How does a nanobody grip a small helical protein where greasy side chains sit beside charged ones? The site in question, on a LuxR-type helix-turn-helix domain from Bacillaceae, mixes helical isoleucines and valines with a lysine, an aspartate and exposed loop backbone. A binder has to cover the nonpolar surface while finding partners for any polar groups it takes away from water.

The target sequence is: MITLTPKEQEVLQRIAEDKTNNDISEELGISKRTVEHHISSIIRKLNVDSRVGAVVIAIKIGLLHI

The starting nanobody is: QVQLQESGGGLVQAGGSLRLSCAASGNLFNVIFMGWYRQAPGKEREFVAGIVRNGGTAYADSVKGRFTISRDNAKNTVYLQMNSLKPEDTAVYYCAVITYEGGRSRLSKDYWGQGTQVTVSS

A model of the two together, with the target as the first chain:
Amino acid sequence: MITLTPKEQEVLQRIAEDKTNNDISEELGISKRTVEHHISSIIRKLNVDSRVGAVVIAIKIGLLHI
Amino acid sequence: QVQLQESGGGLVQAGGSLRLSCAASGNLFNVIFMGWYRQAPGKEREFVAGIVRNGGTAYADSVKGRFTISRDNAKNTVYLQMNSLKPEDTAVYYCAVITYEGGRSRLSKDYWGQGTQVTVSS
């Protein structure tokens, strides 16, 4: 079963809002390296090729609302 | 192109079970997702359950623990086992497939079945 952690969900939401890794790092109070780790995990869990693909699939399967 | 045929809908009493099937045909090379959506009268269509390429599954919170999605790759068919059905599950259920189409553009494209009615009486 695909399960995003709460932090992964927060990161994915901000990717959908077209924010940079720096923006996400500042808003969430985590390092840019940690942001990149979450993005890689999201991409792997959704089995897509990119952060853009992750947003597309997440919206379509109800993991993300915009 | 992808064609989808749903089956298995019907009328059932609350607490009962139904199994939906969705057979996919056509060009299935770039399928990244297969799943089920539903639309109740007066409501927007909502996600129910789905499977991604590597077999990972996702469920709407309202159906977790009651519904199980599975896939038979040999038949290109996805199934939705619906247990402990409630009147709130009454809806038209749609099978959907998402593909990556086009070369470098990686355009996604959605394919939908015609829908199958599920009615749960109290």
């Amino acid at each position: 079963m695909i399960t995003l952690t709460p932090k992964e969900q927060e990161v994915l939401q901000r990717i959908a809002e077209d924010k940079t890794n720096n923006d996400i790092s500042e808003e969430l109070g985590i390092s840019k390296r940690t942001v990149e780790h979450h993005i890689s995990s999201i991409i792997r869990k959704l089995n897509v090729d990119s952060r853009v693909g992750a947003v597309v699939i997440a919206i379509k399967i109800g993991l993300l609302h915009i | 192109q992808v064609q989808l045929q749903e089956s298995g809908g019907g009328l059932v009493q609350a607490g009962g079970s139904l199994r939906l099937s969705c057979a996919a045909s056509g060009n299935l090379f770039n399928v990244i997702f297969m799943g089920w959506y539903r639309q109740a009268p007066g409501k927007e269509r909502e996600f129910v359950a789905g499977i991604v390429r590597n077999g990972g599954t996702a469920y709407a919170d309202s159906v977790k623990g009651r519904f199980t999605i599975s896939r038979d790759n040999a038949k290109n068919t996805v199934y939705l086992q619906m247990n402990s059905l409630k009147p709130e599950d009454t809806a038209v259920y749609y099978c959907a497939v998402i593909t990556y189409e086009g070369g470098r553009s990686r355009l996604s494209k959605d394919y939908w079945g015609q829908g199958t009615q599920v009615t749960v009486s109290s």

Residues are numbered sequentially along each chain, without an antibody numbering scheme. Every structure and binding outcome here is computed, and nothing has been measured.

At the start, the binder's Ile32 rests on target Ile57, and its Phe33 and Phe47 on target Ile61. Its CDR2 loop meets the target's Ile2 and Asn47, while CDR3 reaches Asp49 and Lys60. In each round, a script makes one or two swaps in the best design so far, and the result is compared with that design.

## Round 1: Two charges in CDR3

What happens when R106Y/D110N removes two charges from CDR3? The pair is predicted to be neutral, and is not kept. Binder residue 106 moves from target Asp49 to target Val52, and Asn110 only grazes target Lys60, where Asp110 forms a salt bridge. Meanwhile, binder Tyr100 gains a hydrogen bond to the Asp49 backbone. The new contacts may offset the lost ones.

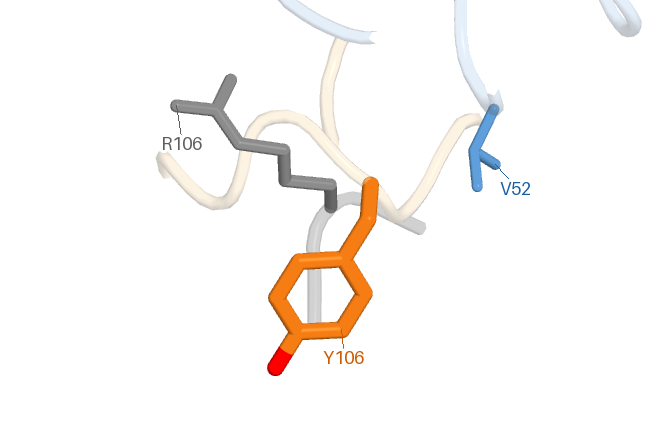
R106Y near target Val52, with the old binder laid onto the new pose; in all close-ups the old side chain is gray, the new one orange and target residues blue. In every panel, a dashed line is a polar contact in that particular model; the text follows the consensus of the predictions, so the two can differ.

## Round 2: A glycine in CDR3

Does G103S, a small change in CDR3, make a difference? It is predicted to be beneficial, and becomes the best design so far. Neither glycine nor serine holds a steady contact with the target. Elsewhere, binder Arg53 settles against target Asn47, and binder Tyr100 hydrogen-bonds to the target's Asp49 backbone. Serine is less flexible than glycine and may steady the loop, though the contacts cannot establish that.

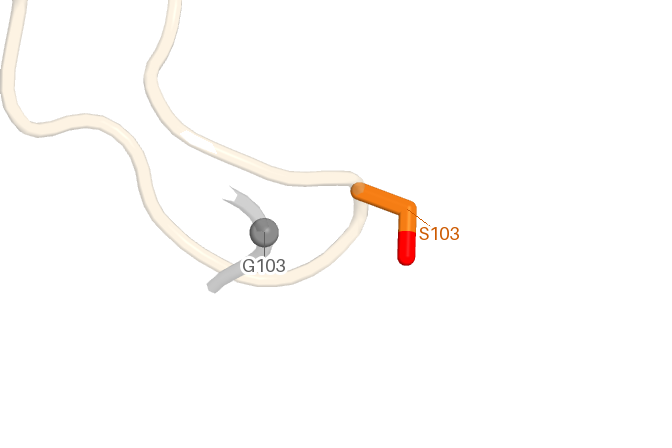
G103S, with no target residue close enough to be drawn.

## Round 3: Position 59

What does Y59R do in CDR2? The swap is predicted to be neutral, so Tyr59 stays. Both side chains merely brush target Met1. This position probably lies far enough toward the rim for either a ring or a charge to fit.

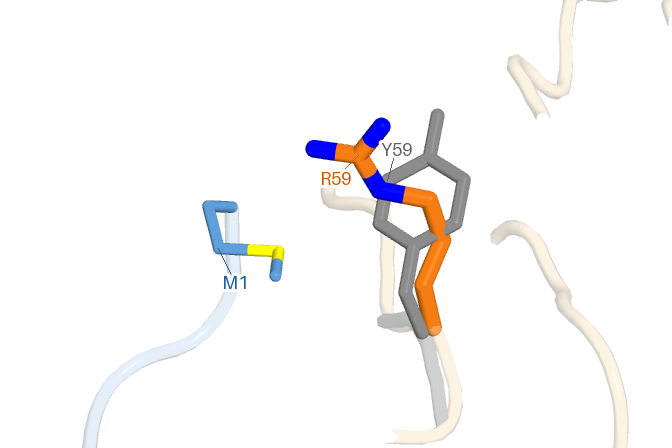
Y59R beside target Met1.

## Round 4: Position 53

How does the binder respond to R53N in CDR2? The change is predicted to be deleterious, and is dropped. Binder Arg53 lies along target Asn47, hydrogen-bonds to its side chain and backbone, and forms a salt bridge with target Asp49. Asparagine, shorter and uncharged, hardly reaches Asn47.

Binder Asn54 also trades a backbone hydrogen bond with Asn47 for one to the backbone of target Arg44, and binder Tyr100 shifts from the Asp49 backbone to target Gly53. Arginine's reach and charge seem to organize this whole corner.

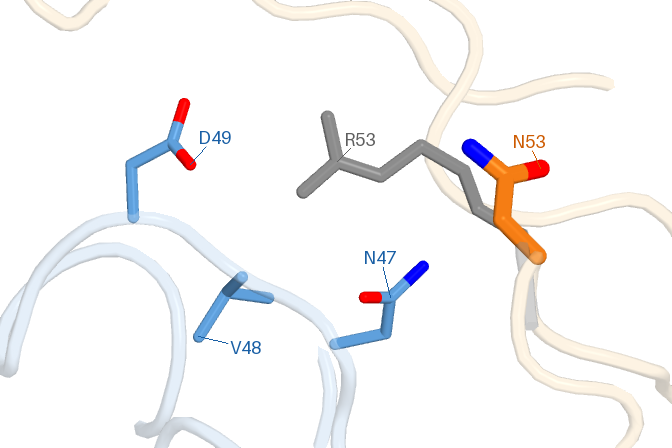
R53N with target Asn47, Val48 and Asp49.

## Round 5: Positions 53 and 57

What about two smaller CDR2 residues, R53S/T57G? Together they are predicted to be strongly deleterious, and are discarded. The model no longer places the binder reliably, so the new contacts are unknown. Serine lacks the length and charge that Arg53 offers target Asn47 and Asp49. Glycine could loosen the stretch where binder Thr57 hydrogen-bonds, backbone to backbone, with target Ile2. Either or both may be responsible.

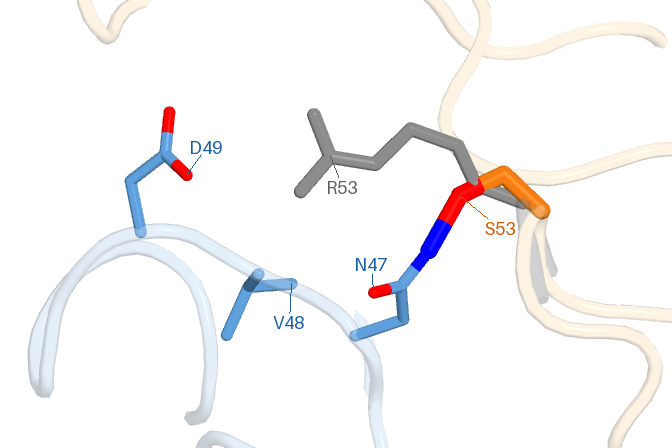
R53S with target Asn47, Val48 and Asp49.

## Round 6: Position 52

How does V52P fare in CDR2? It is predicted to be strongly deleterious, and Val52 stays. The binder's valine nestles among target Ile2, Leu46 and Asn47, whereas the proline variant has no trustworthy docked position. Proline restricts the backbone and lacks an amide hydrogen, so it may distort the loop right beside Arg53.

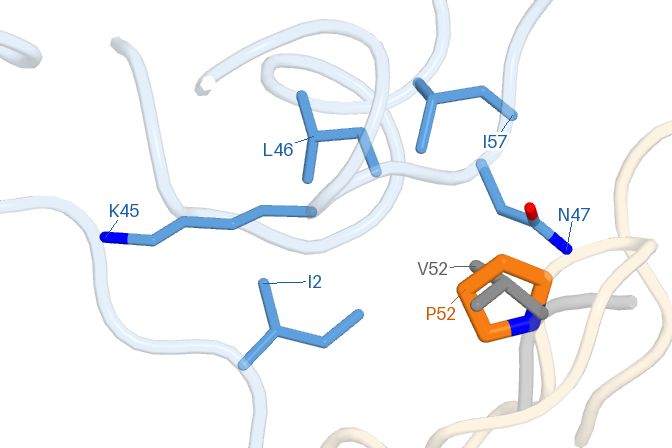
V52P with target Ile2, Lys45, Leu46, Asn47 and Ile57.

## Round 7: A pair of amides

What comes of R53Q/Y100N, which puts amides in CDR2 and CDR3? This combination is predicted to be deleterious, and is left behind. Gln53 keeps a hydrogen bond to target Asn47 but loses the salt bridge to target Asp49, and binder Asn54 loses its backbone bond to Asn47. Asn100 hydrogen-bonds to the Asp49 side chain, where tyrosine leans on that residue and bonds to its backbone. Losing arginine's charge is a plausible cause, as in round 4, but neither swap is isolated.

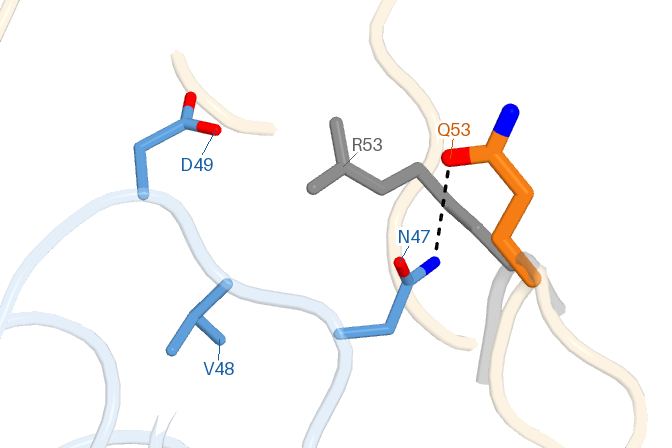
R53Q with target Asn47, Val48 and Asp49.

## Round 8: Leucines in CDR1

What do two leucines, I32L/F33L, do for CDR1? They are predicted to be strongly beneficial, and join Ser103 in the best design so far. Leu32 touches target Ile57, as isoleucine does. Leu33 stays against target Ile61 but gives up phenylalanine's contact with Ile57, as does binder Ile98. Binder Tyr100 gains a hydrogen bond to target Asp49.

These modest shifts do not explain so large a gain. Leucines may fit the helix's branched side chains more comfortably, but the credit belongs to the pair.

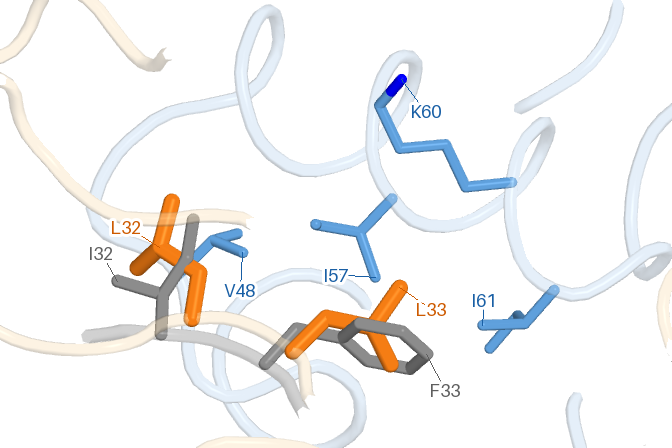
I32L/F33L with target Val48, Ile57, Lys60 and Ile61.

## Round 9: Position 56

What follows when G56P replaces a glycine in CDR2? The swap is predicted to be strongly deleterious, and is not carried forward. Glycine only skims target Ile2, while proline presses against Ile2 and Asn47. Around it, binder Val52 moves from Ile2 to target Ile57 and binder Tyr59 reaches target Met1, but Arg53 loses a hydrogen bond to Asn47 and Asn54 no longer rests there. Proline's own contacts appear to come at the expense of the loop's shape.

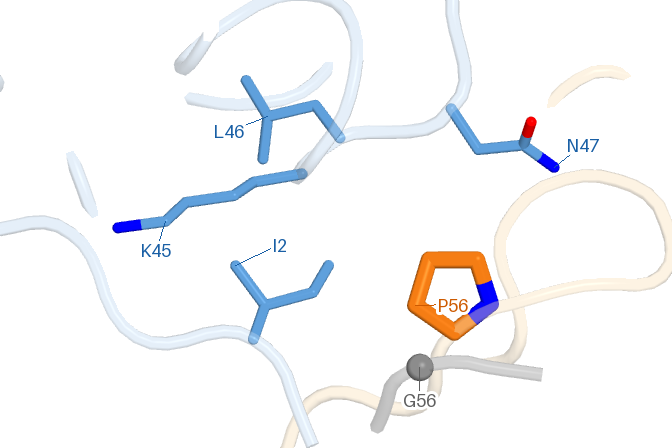
G56P with target Ile2, Lys45, Leu46 and Asn47.

## Round 10: Position 32

What does an aromatic ring bring to CDR1 in L32Y? The result is predicted to be neutral, so Leu32 remains. Tyrosine keeps the contact with target Ile57, spreads onto Val48 and Asp49, and hydrogen-bonds to Asp49. However, binder Tyr100 loses its own bond to that aspartate, and binder Arg106 stops resting against it. The ring seems to take over work that its neighbours already do.

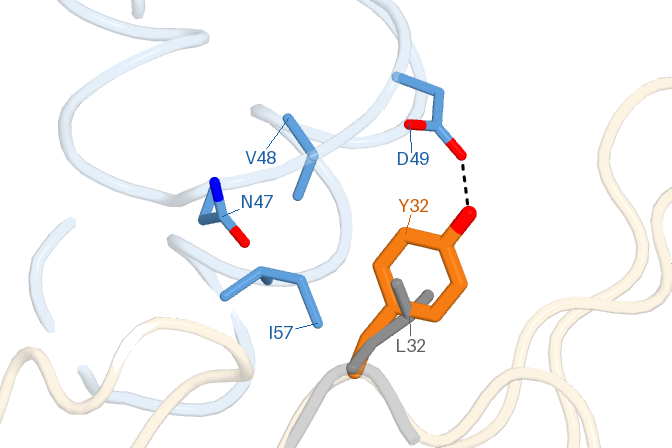
L32Y with target Asn47, Val48, Asp49 and Ile57.

## Round 11: Position 108

How does S108I affect CDR3? It is predicted to be beneficial, and the best design so far now carries Ile108. Serine scarcely meets target Val56, whereas isoleucine sits against it, and binder Ile98 regains its contact with target Ile57. A larger nonpolar side chain probably helps by shielding this greasy patch of helix from water.

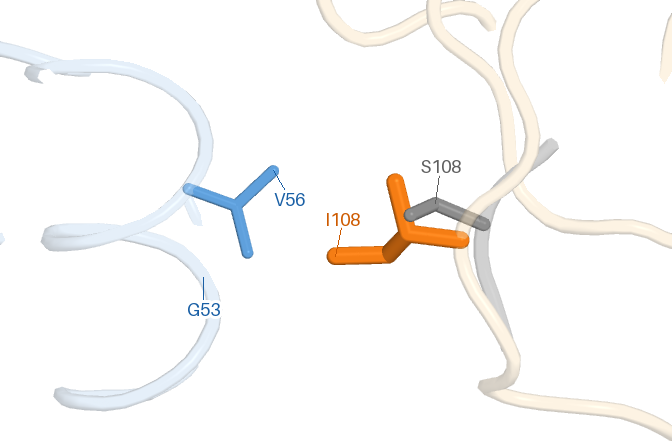
S108I with target Gly53 and Val56.

## Round 12: Positions 32 and 54

What is the effect of L32I/N54G, across CDR1 and CDR2? The pair is predicted to be strongly deleterious, and is set aside. Residue 32 still touches target Ile57, but Gly54 has almost none of asparagine's contact with target Asn47. Binder Arg53 loses a hydrogen bond to Asn47, and binder Leu33 and Tyr37 stop nestling against target Ile57 and Lys60, respectively. Binder Tyr100 gains a bond to the target's Asp49 backbone. The losses span both edited regions, so the cause cannot be pinned on one swap.

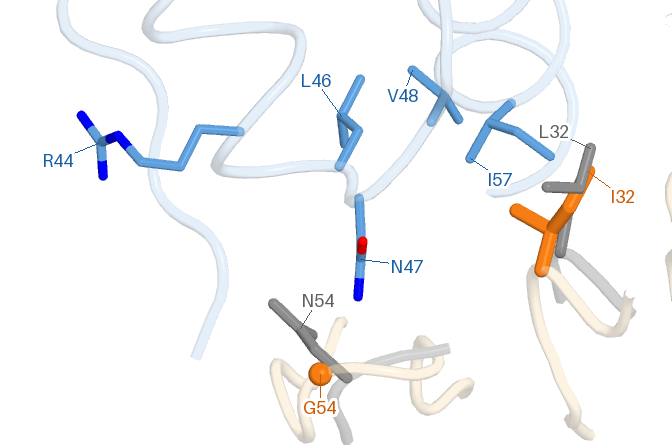
L32I/N54G with target Arg44, Leu46, Asn47, Val48 and Ile57.

## Round 13: Two arginines

What happens with R53K/R106S, which replaces arginines in CDR2 and CDR3? The outcome is predicted to be strongly deleterious, and both arginines stay. In the best design so far, each forms a salt bridge with target Asp49. Lys53 keeps the charge but only lies against target Asn47, without the hydrogen bonds or salt bridge, and Ser106 has no lasting target contact. Binder Asn30 picks up a bond to Asp49, while binder Leu33 slips off target Ile57. Leaving the aspartate without a positive partner is a likely cost, though the two swaps cannot be separated.

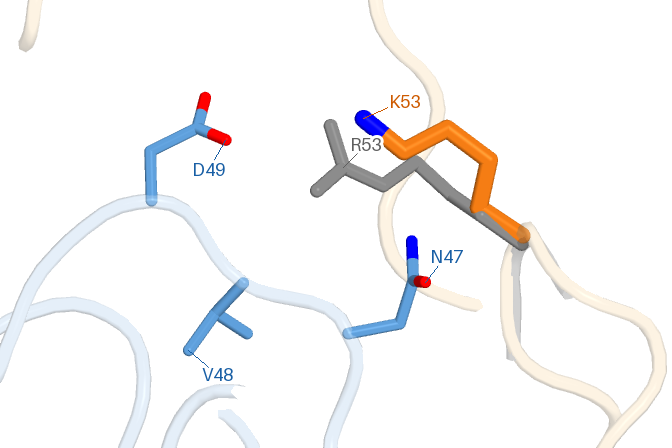
R53K with target Asn47, Val48 and Asp49.

## Round 14: A ring and an acid

How does L32F/I98E play out in CDR1 and CDR3? It is predicted to be strongly deleterious, and is dropped. Phe32 extends from target Ile57 onto Val48 and Asp49. Glu98 touches target Ile57 and Lys60, as isoleucine does, but forms no salt bridge, and binder Tyr37 stops leaning on Lys60. An unpaired charge against a nonpolar surface is the likelier culprit, since tyrosine is tolerated at 32. That remains an inference, because phenylalanine also lacks tyrosine's bond to Asp49.

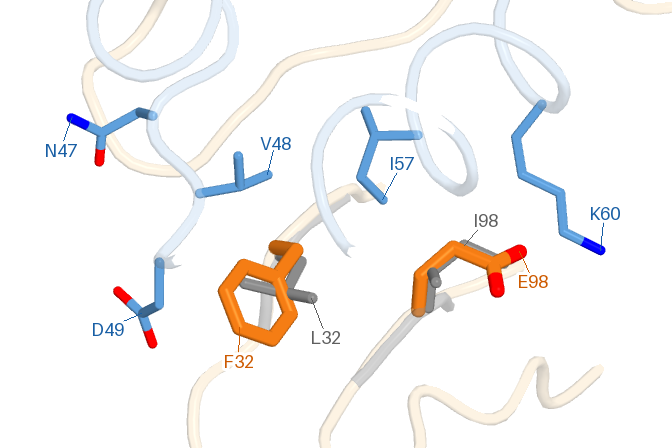
L32F/I98E with target Asn47, Val48, Asp49, Ile57 and Lys60.

## Round 15: Positions 54 and 57

What does N54T/T57Y make of CDR2? Together, the swaps are predicted to be strongly deleterious, and neither is kept. Thr54 still meets target Asn47. Tyr57 preserves the backbone bond with target Ile2, covers target Met1 and hydrogen-bonds to its backbone. Farther away, binder Leu33 and Tyr37 lose their close fit to target Ile57 and Lys60, and binder Tyr100 switches from the side chain of target Asp49 to its backbone. The binder may be tilting away from the helix, but the local contacts do not explain the drop.

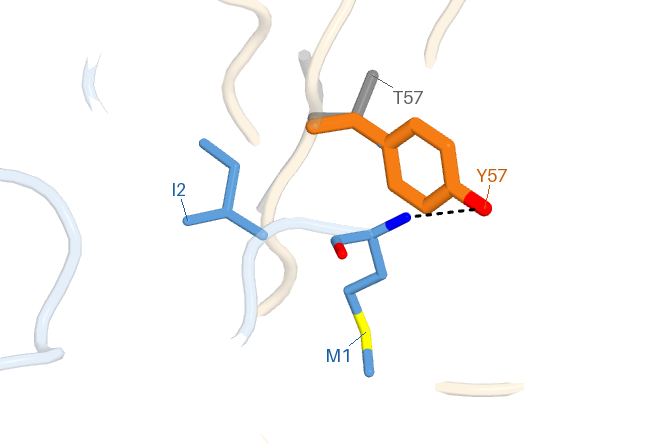
T57Y with target Met1 and Ile2.

## Round 16: Leucine at 52

What does one extra carbon do in the CDR2 swap V52L? It is predicted to be deleterious, so valine remains. The binder's Val52 now rests on target Ile2, and leucine also reaches target Leu46, but binder Leu33 loses touch with target Ile57. The extra bulk may nudge the binder out of its fit.

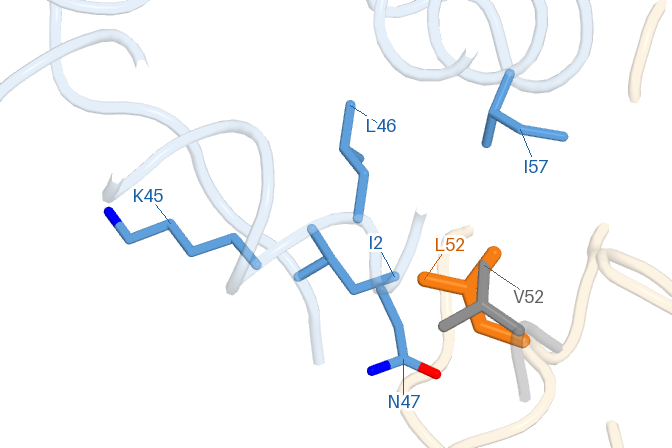
V52L with target Ile2, Lys45, Leu46, Asn47 and Ile57.

## Round 17: Positions 58 and 108

What results from A58I/I108S, in CDR2 and CDR3? This pair is predicted to be strongly deleterious, and is discarded. Binder Ala58 touches target Ile61, and isoleucine adds target Ile2. Binder Val52 and Tyr59 pick up target Asn47 and Met1, but binder Leu33 loses Ile61. Ser108 only brushes target Val56 and Lys60, undoing the gain of round 11. Crowding by Ile58 may add to that cost, although it is never tested alone.

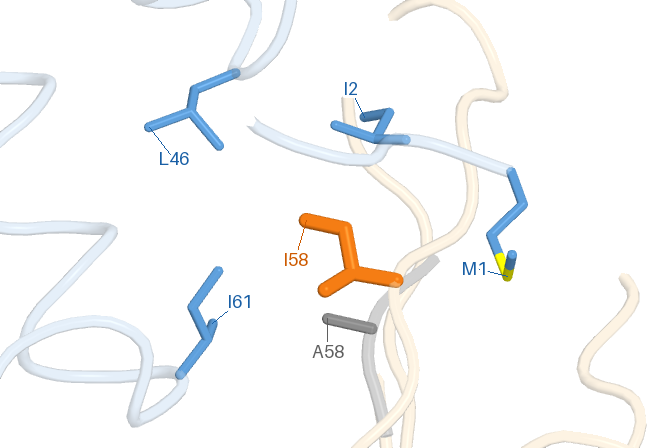
A58I with target Met1, Ile2, Leu46 and Ile61.

## The final design and what the target asks for

The best design overall comes from round 11 and carries I32L/F33L/G103S/S108I. It is predicted to be a large improvement on the start, with a confidently modelled interface.

Its sequence is: QVQLQESGGGLVQAGGSLRLSCAASGNLFNVLLMGWYRQAPGKEREFVAGIVRNGGTAYADSVKGRFTISRDNAKNTVYLQMNSLKPEDTAVYYCAVITYEGSRSRLIKDYWGQGTQVTVSS

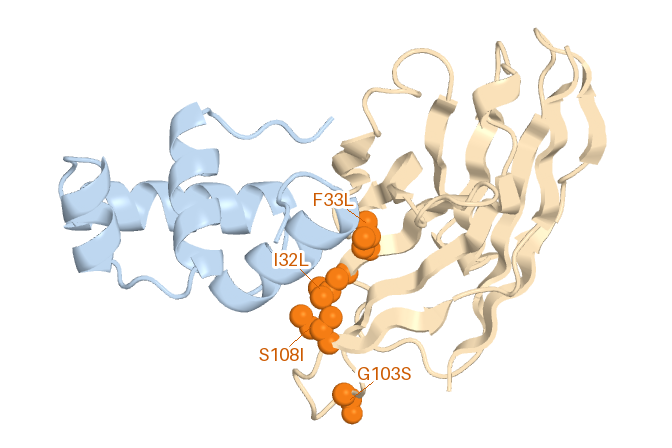
The final complex, with the target pale blue, the binder pale orange and side chains that differ from the start as orange spheres.

The predictions favor aliphatic side chains against the target's Val56, Ile57 and Ile61: leucines at binder positions 32 and 33, and isoleucines at 98 and 108. Tyrosine is tolerated at 32. Binder Phe47 and Ala58 help cover Ile61, while Tyr37 and Asp110 supply polar partners for target Lys60.

At the target's Asn47 and Asp49, they favor arginine at binder position 53, which combines reach, charge and hydrogen bonding. Every variant that replaces it fares worse. Asn54, Tyr100 and Arg106 support it, although Arg106 and Asp110 can be swapped together at no clear cost. Near target Ile2, the preference is for a compact Val52, a flexible Gly56 and the backbone bond from Thr57. Serine is favored over glycine at 103, even without touching the target.

The changes to avoid are proline at 52 or 56, extra bulk at 52 and, more tentatively, an acid at 98. A new contact counts for little in these predictions when it displaces the ones around it.